The target is a fungal-type protein kinase domain-containing protein from Agaricales.

Target sequence: MPWPEGVVEQFEIVDLYTSEESEFYGPFNSLLADLFPSSEHYQVSPQAKRIDESLDFTFQYIVRRRLIPVFFLEIKTFRSLTLLSARGSADNEMRRSFREFASGTTPIPTLYGLSAFGPQFCVYVFQSDTRRIDPPAIARDLVVINDTAPADRWAYNLLEPTGEAKLREIVNAVKGMSAGL

Starting minibinder: GPRSRAMRMVDAVADNLDDYGSYGEAVDAVNPALFAAPSEEEQAEVLKVFQKRFREWKARKAQ

All structures and binding outcomes here come from prediction, not from measurement.

The first design puts arginine in place of Asp28, a residue on binder helix 2 that hydrogen-bonds to target Asn157 and lies near the like charge of Glu160. Is this edit likely to harm binding?

Prediction: No, it is likely very beneficial, and this design becomes the running best. Arg28 forms a salt bridge with target Glu160 and a hydrogen bond to the Ala155 backbone, while binder Val27 gains contact with target Leu16. Relief of the charge repulsion probably contributes.

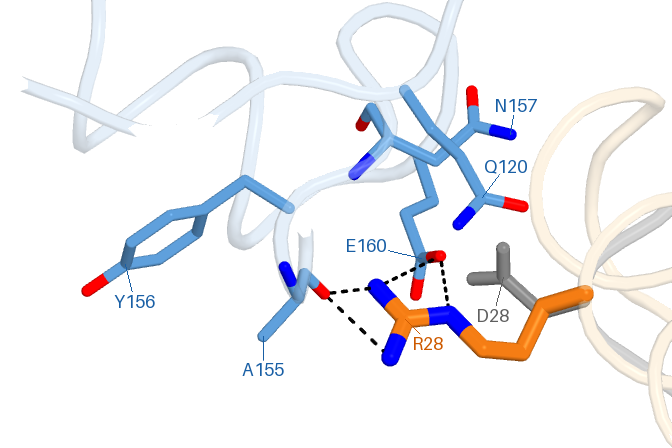
Arginine (orange) in place of Asp28 (gray), with target residues including Ala155, Asn157 and Glu160 in blue. Each close-up shows one of several predicted models, with close polar atoms joined by dashes; only those that persist from model to model count as bonds in the text.

Binder Tyr23, on helix 2, rests against target Glu12 and Leu159. With alanine in its place, does the binder attach better than before?

Prediction: No, it attaches far less well. No reliable bound arrangement emerges, which suggests that a methyl group cannot replace the ring's broad packing surface.

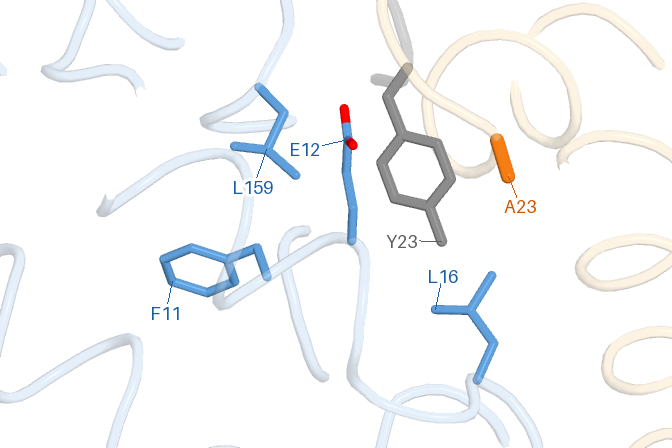
Alanine in place of Tyr23, overlaid on the earlier pose beside target Glu12 and Leu159.

On binder helix 2, Gly24 shares a backbone hydrogen bond with target Leu159, and Phe35 nestles against target Leu81, Thr82 and Ala151. True or false: alanine in place of Gly24, with valine in place of Phe35, changes binding very little?

Prediction: False; binding deteriorates sharply, and the binder's placement becomes uncertain. Alanine may crowd the close backbone approach, or valine may underfill the ring's site, but the two effects cannot be separated here.

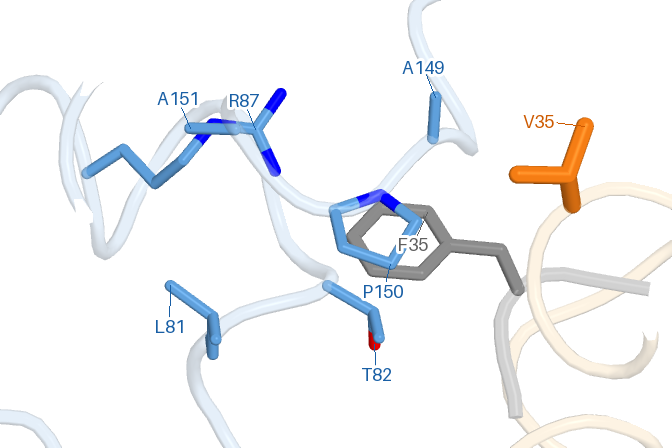
Valine in place of Phe35, with target Leu81, Thr82 and Ala151.

The next design has phenylalanine in place of Tyr23, which contacts target Glu12 and Leu159, and aspartate in place of Leu47, which reaches from helix 3 to target Leu16, Tyr17 and Phe78. Where does it stand relative to the running best?

Prediction: Far behind, with no dependable model of the complex. Burying a carboxylate among hydrophobic residues is probably costly, though losing the tyrosine hydroxyl may also matter.

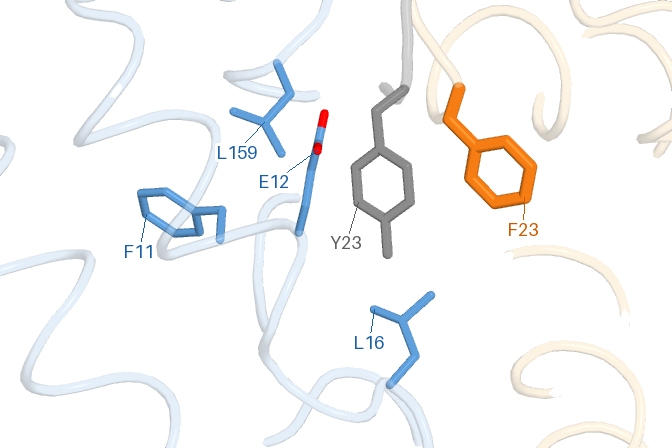
Phenylalanine in place of Tyr23, overlaid on the earlier pose beside target Glu12 and Leu159.

Binder Arg28 bonds with target Ala155 and Glu160, while binder Lys48, on helix 3, leans on target Tyr17. Is leucine in place of Arg28, with isoleucine in place of Lys48, likely to harm binding?

Prediction: No, it is likely beneficial, and both edits enter the running best. Leu28 lies against target Gln120, Asn157 and Glu160, Ile48 keeps the Tyr17 contact, and binder Leu47 now reaches target Arg79. Snug, uncharged packing may more than repay the lost salt bridge, although this design isolates neither edit.

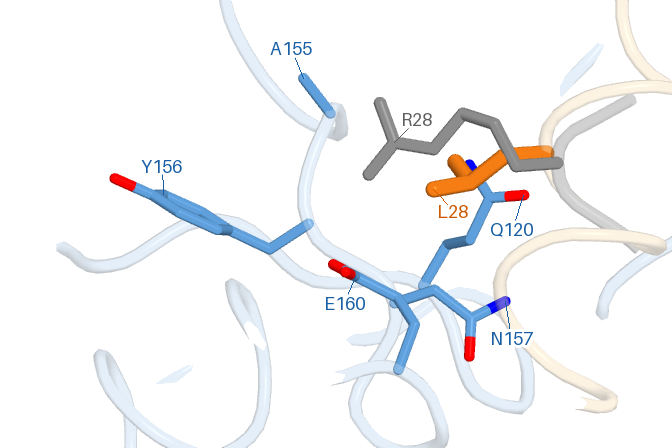
Leucine in place of Arg28, with target Gln120, Asn157 and Glu160.

Binder Asn31, on helix 2, hydrogen-bonds to target Gln120. Could you say whether the binder attaches better with leucine in its place?

Prediction: No, it attaches far less well and cannot be placed with confidence. Leucine's side chain cannot make that hydrogen bond, but whether this accounts for the drop is unclear.

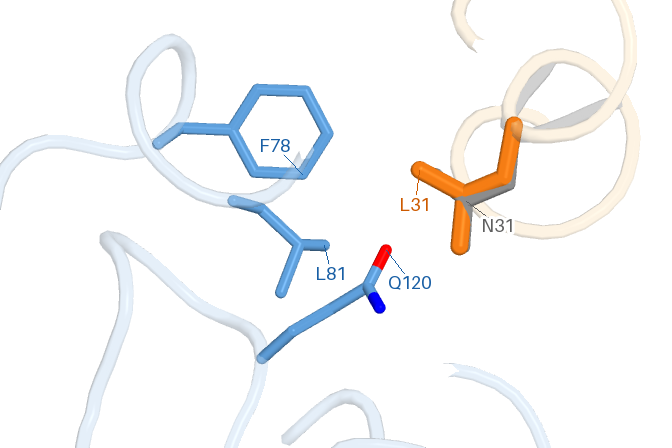
Leucine in place of Asn31, overlaid on the earlier pose beside target Phe78, Leu81 and Gln120.

On binder helix 2, Glu25 touches target Glu160 and Pro161, and Leu28 touches target Gln120, Asn157 and Glu160. True or false: lysine in place of Glu25, with tyrosine in place of Leu28, changes binding very little?

Prediction: False; binding deteriorates greatly. Lys25 retains only target Pro161, Tyr28 shifts to target Ala155, and binder Ser22 and Gly24 lose their hydrogen bonds to the target's Leu159 backbone. The bulky ring may lever the helix away from this loop, though lysine could share the blame.

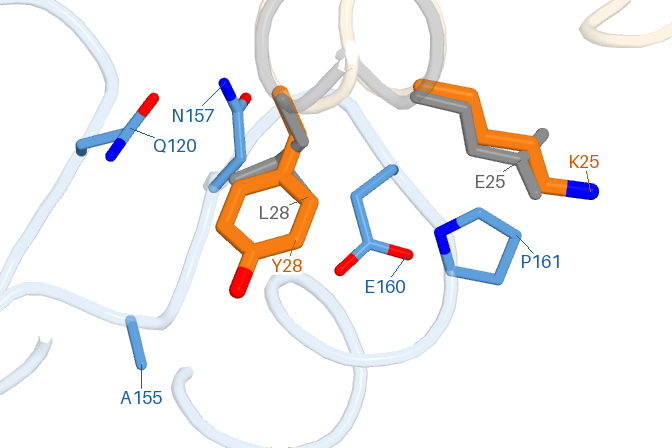
Tyrosine in place of Leu28 and lysine in place of Glu25, with target Ala155, Glu160 and Pro161.

Another design puts arginine in place of Tyr23, the partner of target Glu12 and Leu159, and alanine in place of Glu40, which grazes target Arg79 from helix 3. Where does it stand against the running best?

Prediction: Far behind. The binder docks differently, with Arg23 forming a salt bridge to target Glu20, while Ala40 touches target Ala33 and makes a backbone hydrogen bond to target Asn29. Losing the tyrosine may unseat the original arrangement, and the new contacts apparently do not compensate.

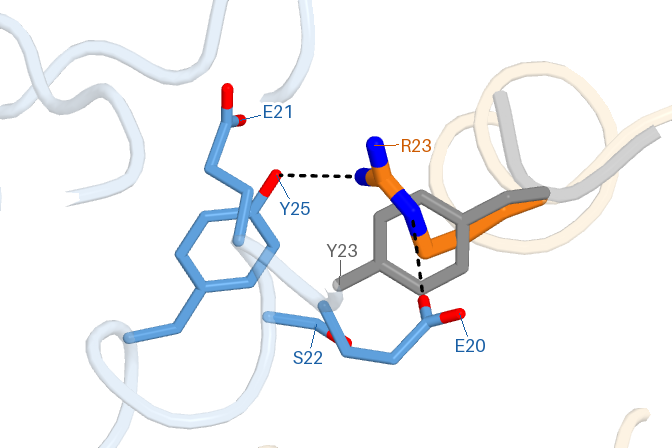
Arginine in place of Tyr23 near target Glu20, with the old binder overlaid on the new pose.

Binder Asn31 bonds to target Gln120, and in the running best Phe35 sits against target Leu81, Thr82 and Pro150. Is leucine in place of Asn31, with arginine in place of Phe35, likely to harm binding?

Prediction: Yes, it is likely very harmful. Leu31 only brushes target Thr82 and Ala151, and Arg35 scarcely reaches target Thr148. Binder Val27 and Leu28 also lose target Leu16 and Gln120, respectively. A charged group probably suits the ring's largely nonpolar site poorly, but Leu31 alone is already unfavorable in this background.

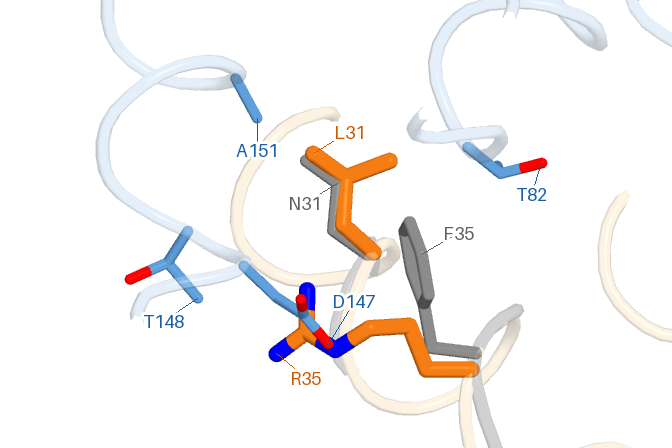
Arginine in place of Phe35 and leucine in place of Asn31 near target Thr82, Thr148 and Ala151, with the old binder overlaid on the new pose.

On binder helix 3, Ala44 lightly touches target Tyr17 and Arg79, and Lys58 forms a salt bridge with target Glu12. Does the binder attach better with valine in place of Ala44 and glutamate in place of Lys58?

Prediction: No, it attaches far less well, and no convincing complex forms. Glutamate would turn attraction into repulsion, and branched valine may crowd its site; either could be responsible.

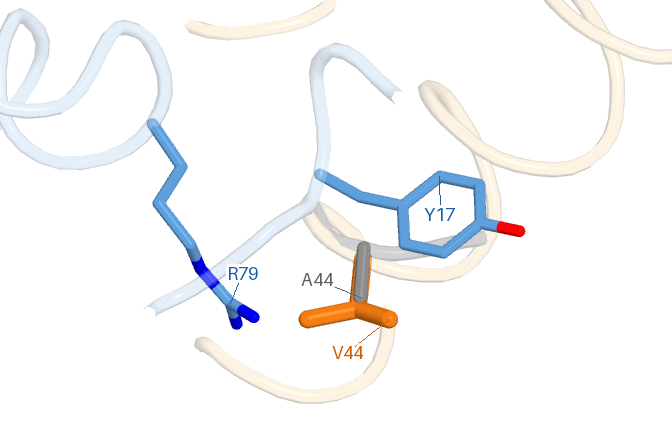
Valine in place of Ala44, overlaid on the earlier pose beside target Tyr17 and Arg79.

Binder Leu28 fits against target Gln120, Asn157 and Glu160. True or false: restoring arginine in its place changes binding very little?

Prediction: False; binding deteriorates. Arg28 regains the salt bridge to target Glu160, but binder Glu25 now lies near that same negative charge, and binder Leu47 loses target Arg79. With Ile48 held constant, leucine is the favored residue, perhaps because its packing is worth more than a surface ion pair.

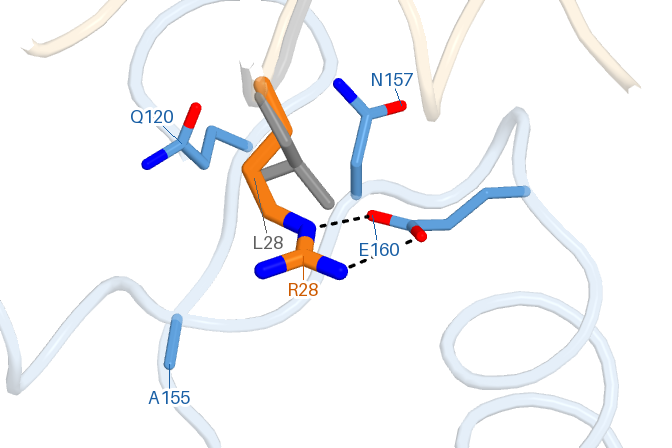
Arginine in place of Leu28, with target Gln120, Asn157 and Glu160.

Binder Phe35 covers target Leu81, Thr82 and Pro150, and binder Ile48 meets target Tyr17. With lysine in place of each, where does the design stand relative to the running best?

Prediction: Far behind. Neither lysine keeps a lasting contact with the target. Loss of the aromatic packing is a plausible cause, though the paired edits leave this open.

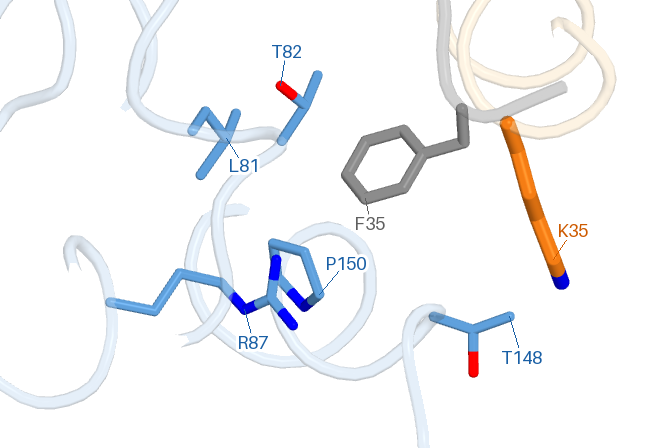
Lysine in place of Phe35, with target Leu81, Thr82 and Pro150.

Methionine in place of Phe35 offers a different hydrophobic side chain to target Leu81, Thr82 and Pro150. Is this edit alone likely to harm binding?

Prediction: Yes, it is likely very harmful, leaving the binder without a well-defined position. Hydrophobicity alone seems insufficient, and the site probably prefers a flat, rigid ring.

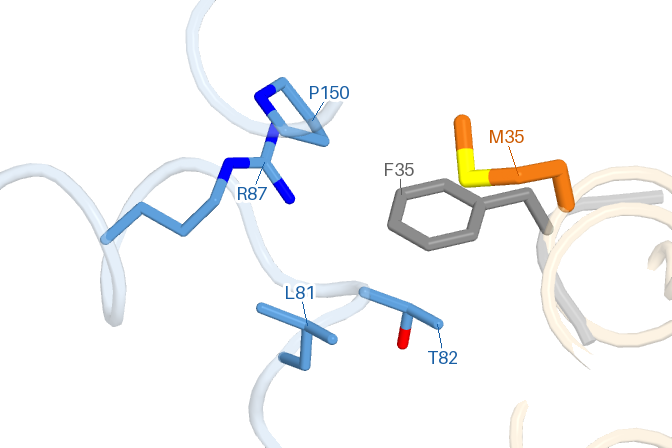
Methionine in place of Phe35, overlaid on the earlier pose beside target Leu81, Thr82 and Pro150.

Binder Leu47 sits among target Leu16, Tyr17, Phe78 and Arg79. Could you say whether glutamine in its place makes the binder attach better?

Prediction: No, it attaches far less well. Gln47 keeps only Tyr17, and binder Glu25, Ile48 and Phe50 lose target Pro161, Tyr17 and Leu16, respectively. Binder Phe50 shifts to Tyr17 and Gln51 gains a hydrogen bond to target Asp15, apparently too little to offset a polar amide in a hydrophobic patch.

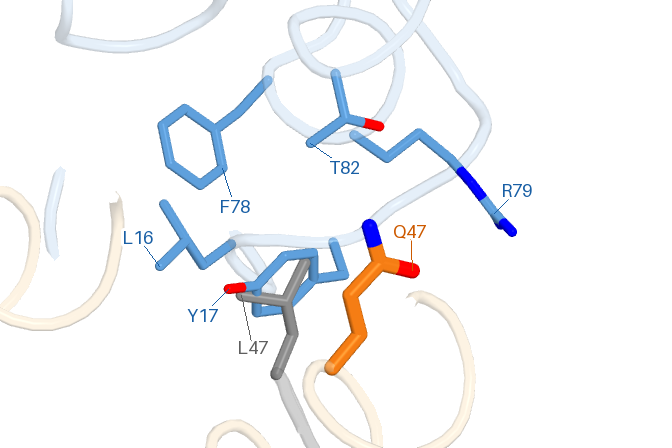
Glutamine in place of Leu47, with target Leu16, Tyr17, Phe78 and Arg79.

Binder Asn31 hydrogen-bonds to target Gln120, and binder Ile48 rests on target Tyr17. True or false: leucine in place of Asn31, with lysine in place of Ile48, changes binding very little?

Prediction: False; binding improves, and both edits are kept. Leu31 settles against target Phe78, while Lys48 has no persistent partner. Target Tyr17 gains contact with binder Ala44 and a hydrogen bond to the binder's Glu40 backbone, although binder Val27, Leu28 and Gln43 give up some packing. Since Leu31 fares far worse alongside Ile48, its effect appears to depend on position 48. The contacts do not clearly explain why.

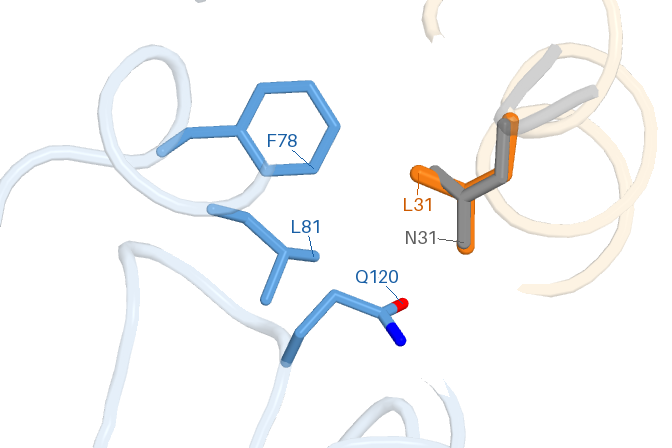
Leucine in place of Asn31, with target Phe78, Leu81 and Gln120.

This last design is the best overall and is predicted to bind far better than the start, from which it differs only by leucine in place of both Asp28 and Asn31.

Its sequence: GPRSRAMRMVDAVADNLDDYGSYGEAVLAVLPALFAAPSEEEQAEVLKVFQKRFREWKARKAQ

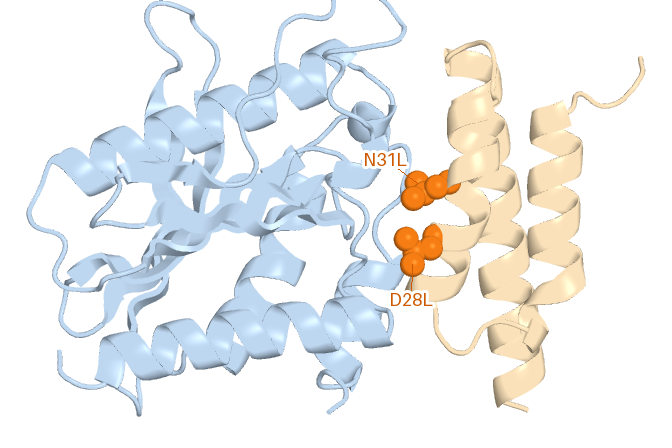
The final complex, with the target pale blue, the binder pale orange and the changed side chains, Leu28 and Leu31, as orange spheres.

The predictions favor a binder anchored by Tyr23 against target Glu12 and Leu159, the ring of Phe35 against target Leu81 and Thr82, and hydrophobic Leu47 against target Leu16, Tyr17 and Phe78. At binder position 28, facing target Asn157 and Glu160, they prefer leucine to arginine and arginine to aspartate. Leucine at 31 is favored only in the design that also has Phe35 and Lys48. The best design also retains hydrogen bonds from Ser22 and Gly24 to the target's Leu159 backbone and a salt bridge from Lys58 to target Glu12, though none is tested alone.

The predictions argue against shrinking binder residue 23, replacing the ring at 35, making 47 polar or leaving an acid at 28. They also caution that an edit's value can reverse when another position changes.